User: A tryptophan on a helix of my target, a bacterial DUF7587 domain-containing protein, lies against a nanobody's CDR3 loop.

The target is: MIALEGGNPTIYGYVFNSNIELDILGLIIVYRSLNGKQEEQALNNTSIQPKNSSANYSIQEHIDNGNLETQYISTTKRQEIAERYASPNPKRGKTESSTIIEIDTDKLNPKKVCDVSNGINPETGVPLNNPARKWARKDSEVLIHGDIPNDAYKIHKKGGNH

The starting nanobody is: QVQLVESGGGVVQPGRSLRLSCAASGFTVRNVITGWYRQAPGKQRELVARIEAGSDTTNYADSVKGRFTISRDNSKNTMYLQMNSLKPEDTAVYYCAAIFERFDGDFYYYWGQGTQVTVSS

Here is the predicted structure of the unmutated complex.
Amino acid sequence: MIALEGGNPTIYGYVFNSNIELDILGLIIVYRSLNGKQEEQALNNTSIQPKNSSANYSIQEHIDNGNLETQYISTTKRQEIAERYASPNPKRGKTESSTIIEIDTDKLNPKKVCDVSNGINPETGVPLNNPARKWARKDSEVLIHGDIPNDAYKIHKKGGNH
Amino acid sequence: QVQLVESGGGVVQPGRSLRLSCAASGFTVRNVITGWYRQAPGKQRELVARIEAGSDTTNYADSVKGRFTISRDNSKNTMYLQMNSLKPEDTAVYYCAAIFERFDGDFYYYWGQGTQVTVSS
């Protein structure tokens, strides 16, 4: 299979359909391991809310401390990372698995989707300060500003009792 | 990019007071766990005082309770340790710390360079 980039040709020559290119570029599925309040929201099929919808923290501040109650919801591009966060964790006193949702970012306002997976603040174009830069890259992190409406997510894997 | 710069150390007589300062840059002091640690020669570094992220909740080592007060001035992005009734056993290098916490409980510590406090006659 050969991709041609010489001069001005497109790959395949006849793929000028902007809908195909937009679909490829616009389709980002992200995953989140829910906290207890968000689990209730998901089970009731309501919007998933950040911890504090009225807060005004920066992206940098949100990533710097996981206990801050911010207006962002952290997600990941990679299902296995969400599964790691959802798994029981004795160091944190987590004895049960969490519910994982799958989020279709095409159903969100694109200005509310902040892809930090390369460690760069998409609002400024400037790299995040460490450790946040390292953490965001490692976790393929995408931040959602504000609520996730119920038509944008579905339960991927239900957590809880076995 | 995260930097912590301590100041205010010195040599004082027992019973006197000192105020240590820690100027922070690259983060907002209220938004991470911050604190003071100390290390005497030949000893392990130990917690002196800590403020939790996003709140005013503080913790103190038993040896300094009632004598030391940790505080922060968010407008100056600076935290302080007021040290009253100093004793010779308070002699140590004092370090400012910023503690970043990931969602899974992973921690990352930033330390200042340290400031010497010596309590002697």

Numbering sequentially along each chain, what does threonine in place of the binder's Arg102 do?

Reply: Every structure and outcome here is a computed prediction, with no experiment behind it. Arg102, in CDR3, rests on the target's Trp135, hydrogen-bonds to its backbone and forms salt bridges with Asp139 and Glu141. The mutation is computed to be strongly unfavorable. No reliable pose emerges, but a short, neutral side chain presumably cannot bridge those acids.

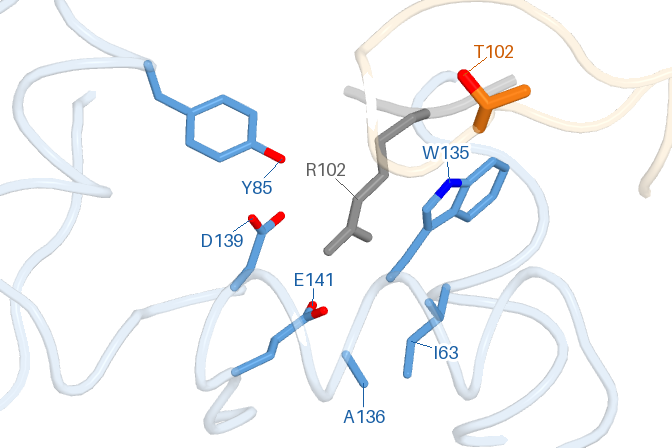
Threonine (orange) in place of Arg102 (gray), overlaid on the parent pose, with target Trp135, Asp139 and Glu141 in blue. Dashes in these pictures mark polar contacts in a single prediction; only those that persist from model to model count as bonds in the text.

User: What about glutamate in place of Tyr108?

Reply: This CDR3 tyrosine lies against the target's Pro131 and Trp135. The modelled interaction gets much stronger, making this variant the parent sequence for the next step. Glu108 keeps the Pro131 contact and pairs with target Lys134, a salt bridge that probably outweighs contacts lost elsewhere.

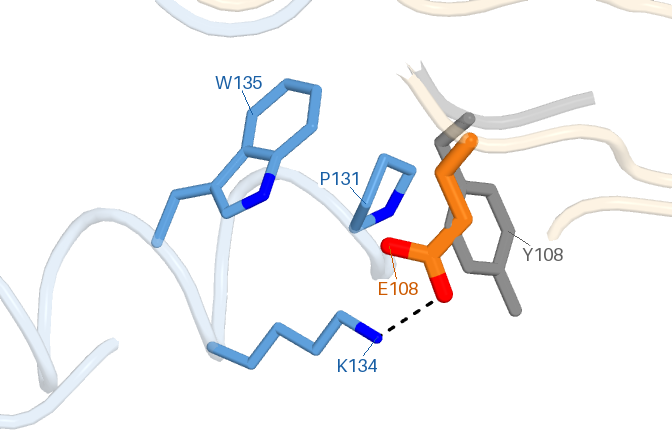
Glutamate in place of Tyr108, with target Pro131, Lys134 and Trp135.

User: And arginine in place of Gly105?

Reply: Gly105, in CDR3, only grazes the target's Arg92. This step is computed to be highly unfavorable, so glycine stays. Arginine adds no real contact, and the binder's Asp104 leaves target Tyr85. The loop may need glycine's small size or flexibility.

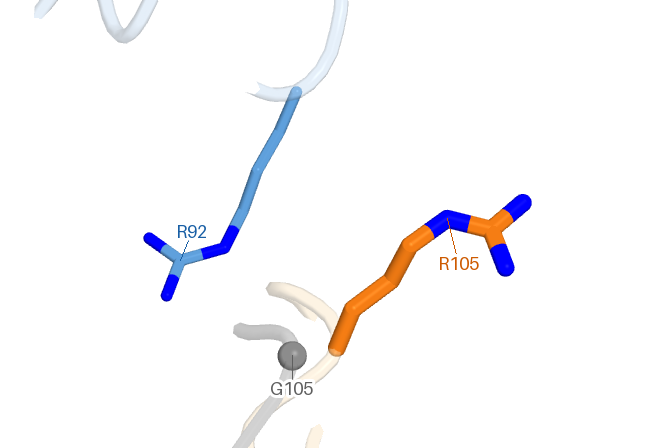
Arginine in place of Gly105, beside target Arg92.

User: How does valine in place of Phe100 fare?

Reply: This CDR3 ring sits against the target's Asp64, Pro131 and Trp135. The modelled interaction gets far weaker, and the mutation is dropped. There is no dependable pose to inspect, though valine is probably too short to span that surface.

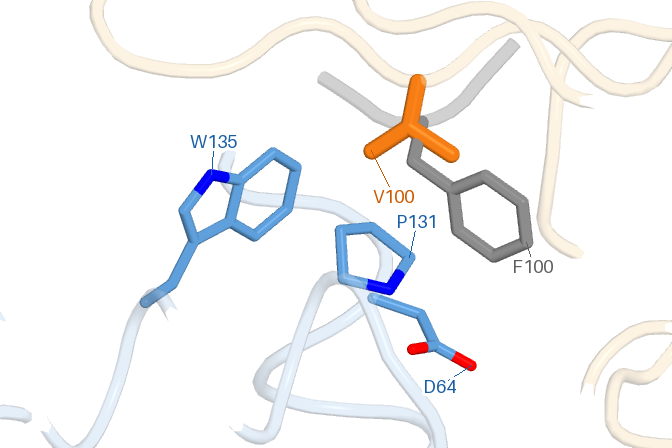
Valine in place of Phe100, overlaid on the parent pose, with target Asp64, Pro131 and Trp135.

User: In CDR1, what about threonine in place of Asn31?

Reply: Asn31 hydrogen-bonds to the target's Glu61, touches Leu68 and makes a backbone hydrogen bond to Asn65. Threonine is computed to be favorable and joins the parent sequence. It keeps the backbone bond and fits against target Tyr57, Glu61 and Leu68, suggesting that packing on this patch is worth more than asparagine's bond to Glu61.

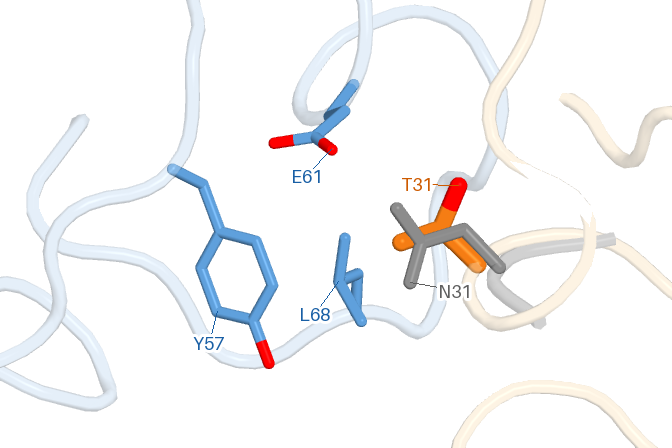
Threonine in place of Asn31, with target Tyr57, Glu61 and Leu68.

User: What happens with tyrosine in place of Arg102?

Reply: The arginine holds the target's Trp135, Asp139 and Glu141. With tyrosine the modelled interaction gets much weaker, so arginine remains. The ring touches Trp135 and hydrogen-bonds to Asp139, but the salt bridges and the bond to Trp135's backbone disappear. Bulk apparently cannot replace positive charge.

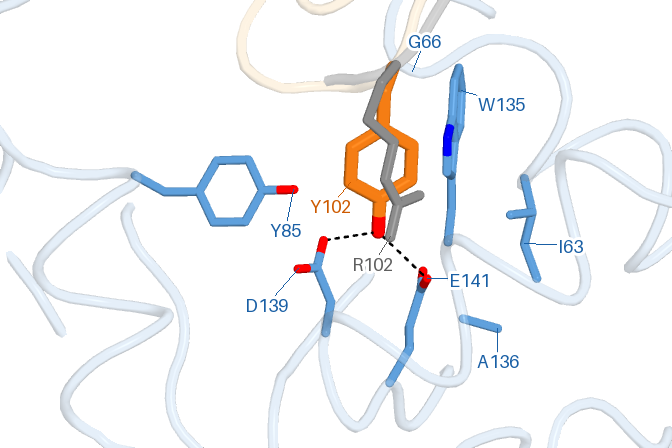
Tyrosine in place of Arg102, with target Trp135, Asp139 and Glu141.

User: And threonine in place of Glu101?

Reply: Glu101, in CDR3, bonds backbone to backbone with the target's Asp64 and Gly66, and hydrogen-bonds to Asn67. The modelled interaction gets stronger, and Thr101 is carried forward. The Asn67 bond goes while the backbone pairing survives. The binder's Phe103 trades target Tyr85 for His62 and Glu141, and binder Asp106 gains a salt bridge with target Arg92. Threonine's branching near the backbone may steady the loop.

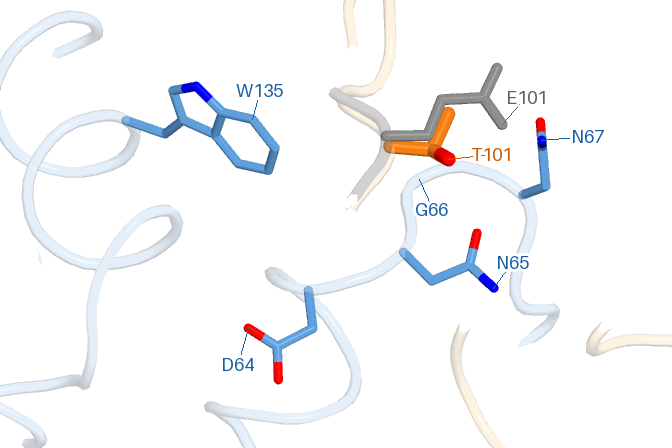
Threonine in place of Glu101, with target Asp64, Gly66 and Asn67.

User: What does serine in place of Thr31 do?

Reply: Thr31 touches the target's Tyr57, Glu61 and Leu68, with a backbone bond to Asn65. The step is computed to be about neutral, leaving the parent sequence unchanged. Serine keeps only the Glu61 and Asn65 contacts, but the binder's Arg30 now reaches Tyr57 and Glu61, perhaps compensating.

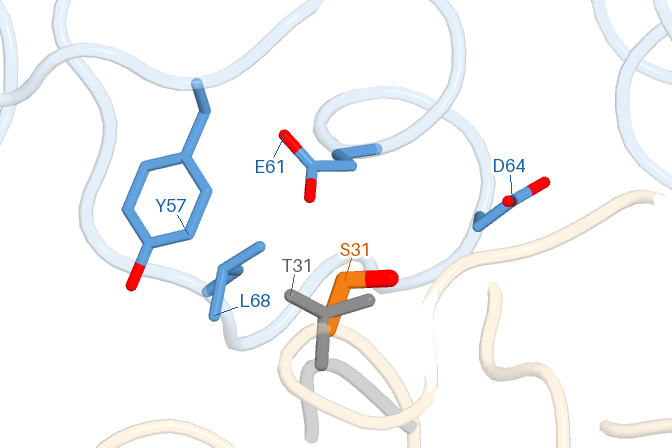
Serine in place of Thr31, with target Tyr57, Glu61 and Leu68.

User: And leucine in place of Thr31?

Reply: Against threonine on that same patch, the modelled interaction hardly changes, so Thr31 stays. Leucine reproduces its contacts, which suggests room for side chains of different sizes.

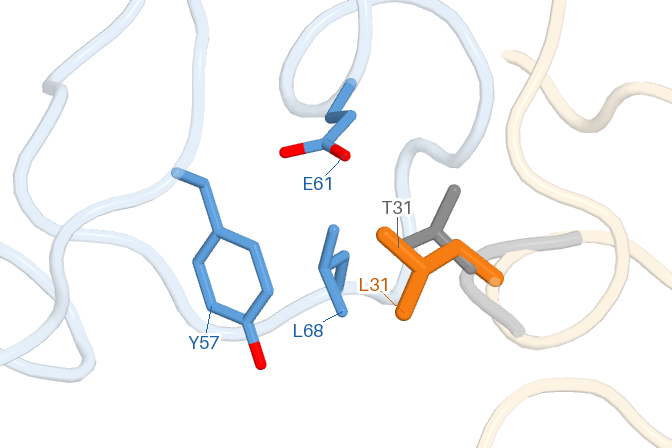
Leucine in place of Thr31, with target Tyr57, Glu61 and Leu68.

User: How about asparagine in place of Thr101?

Reply: Thr101 pairs with the backbone of the target's Asp64 and Gly66. Asparagine is computed to be unfavorable and is not kept. The pairing persists, but the binder's Phe103 slips from target His62 and Glu141 back to Tyr85. Like glutamate, asparagine lacks threonine's branching near the backbone, so loop shape may be responsible.

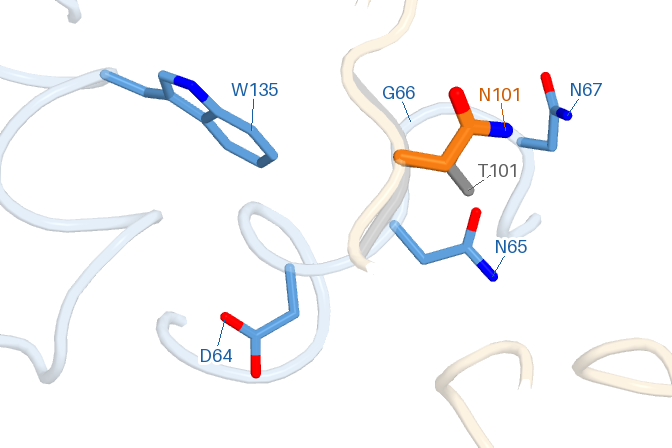
Asparagine in place of Thr101, with target Asp64, Gly66 and Asn67.

User: What does valine in place of Phe100 do in the current parent sequence?

Reply: The ring still meets the target's Asp64, Pro131 and Trp135. Again the modelled interaction gets far weaker, with no trustworthy pose, and Phe100 stays. Thr31 and Thr101 do not seem to make the ring dispensable.

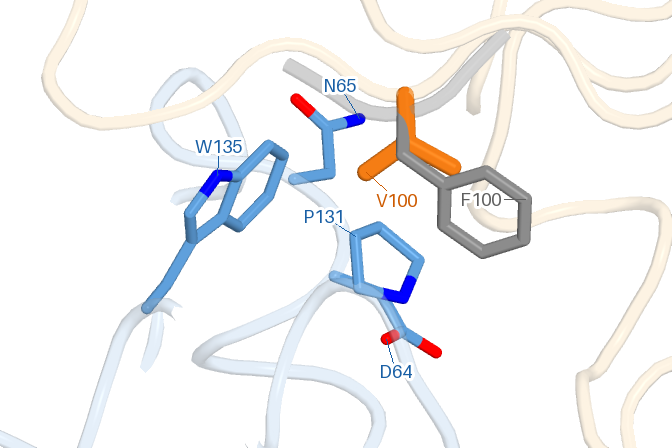
Valine in place of Phe100, overlaid on the parent pose, with target Asp64, Asn65, Pro131 and Trp135.

User: And tyrosine in place of Phe100?

Reply: That adds a hydroxyl to the ring lying on those same residues. It is computed to be strongly unfavorable and is set aside. Tyrosine keeps the same partners, and binder Thr101 gains a hydrogen bond to target Asn65, so the contacts do not explain the result. Burying the hydroxyl may be costly.

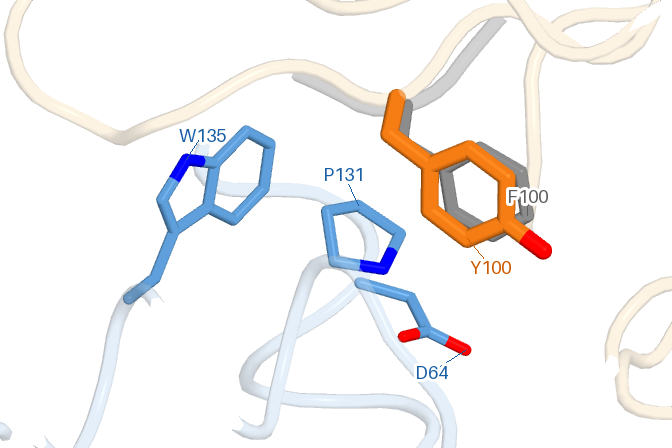
Tyrosine in place of Phe100, with target Asp64, Pro131 and Trp135.

User: What about tryptophan in place of Gly105?

Reply: Gly105 now makes a backbone hydrogen bond to the target's Arg92. The modelled interaction gets weaker, so glycine is retained. Tryptophan leans on Arg92 without that bond, binder Arg102 loses a hydrogen bond to target Tyr85, and binder Phe103 shifts. As with arginine here, a large side chain seems to disturb the loop.

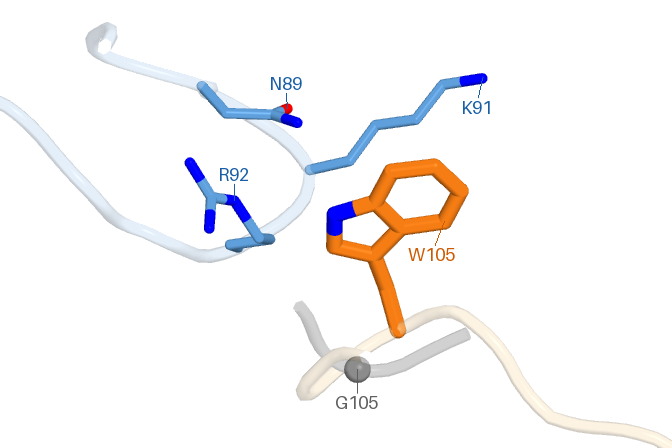
Tryptophan in place of Gly105, with target Asn89, Lys91 and Arg92.

User: How does leucine in place of Phe103 fare?

Reply: Phe103, in CDR3, contacts the target's His62, Gly66, Ser74 and Glu141. The computed effect is roughly neutral, and the parent sequence stands. Leucine settles against target Gly66, Asn67 and Tyr85, with a backbone bond to Arg92. Neighboring binder residues gain and lose polar contacts, and these changes may cancel out.

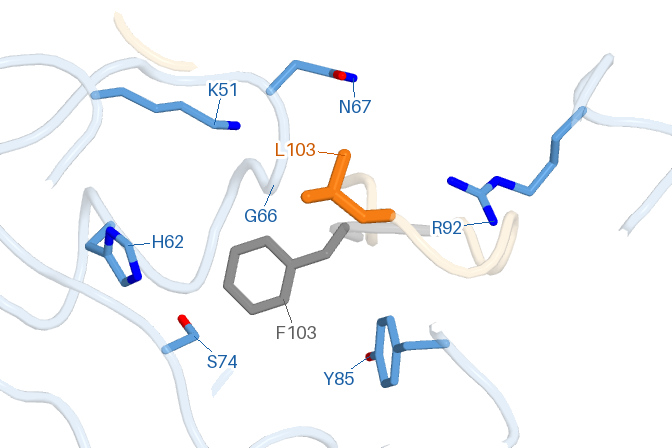
Leucine in place of Phe103, with target His62, Gly66, Asn67, Ser74, Tyr85 and Arg92.

User: And valine in place of Arg102?

Reply: Arg102 bonds to the target's Tyr85 and the Trp135 backbone, lies on Trp135, and bridges Asp139 and Glu141. Valine is computed to be very unfavorable, so arginine stays. Only the packing against Trp135 survives, and binder Phe103 loses much of its contact. The likely cause is again lost charge and reach.

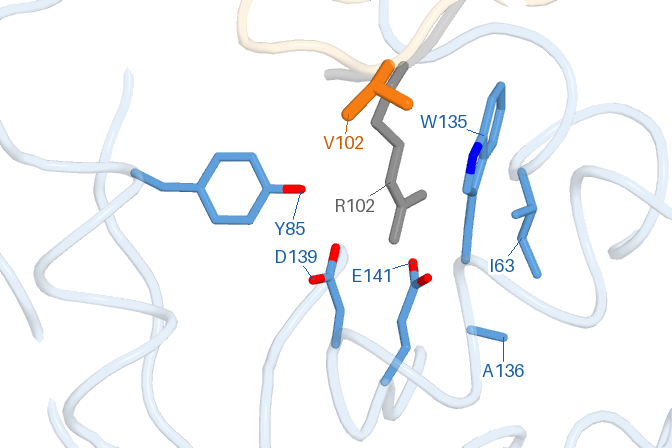
Valine in place of Arg102, with target Tyr85, Trp135, Asp139 and Glu141.

User: Which design ranks highest overall?

Reply: The one carrying Thr31, Thr101 and Glu108, whose modelled interaction is far stronger than the starting nanobody's and whose interface is confidently predicted.

Its sequence is: QVQLVESGGGVVQPGRSLRLSCAASGFTVRTVITGWYRQAPGKQRELVARIEAGSDTTNYADSVKGRFTISRDNSKNTMYLQMNSLKPEDTAVYYCAAIFTRFDGDFEYYWGQGTQVTVSS

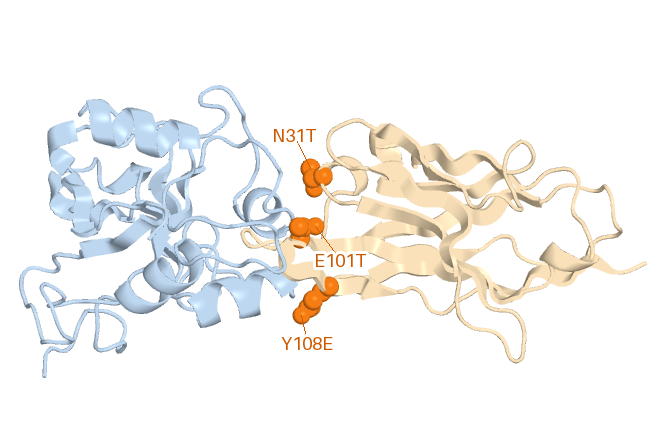
The whole final complex, with the target pale blue, the binder pale orange and side chains that differ from the start as orange spheres.

User: What does this target want from a binder?

Reply: The predictions favor an interface carried by CDR3. Arginine at 102 supplies a long, positive side chain for the target's Asp139 and Glu141, phenylalanine at 100 covers its Pro131 and Trp135, and glutamate at 108 complements its Lys134. They also favor threonine at 101, where the backbones pair, and glycine at 105. There is more freedom at binder position 31, where threonine, serine and leucine fare alike, and at 103, which accepts phenylalanine or leucine.

The predictions argue against neutral replacements at 102, a smaller or hydroxylated side chain at 100, bulk at 105, glutamate or asparagine at 101, and asparagine at 31.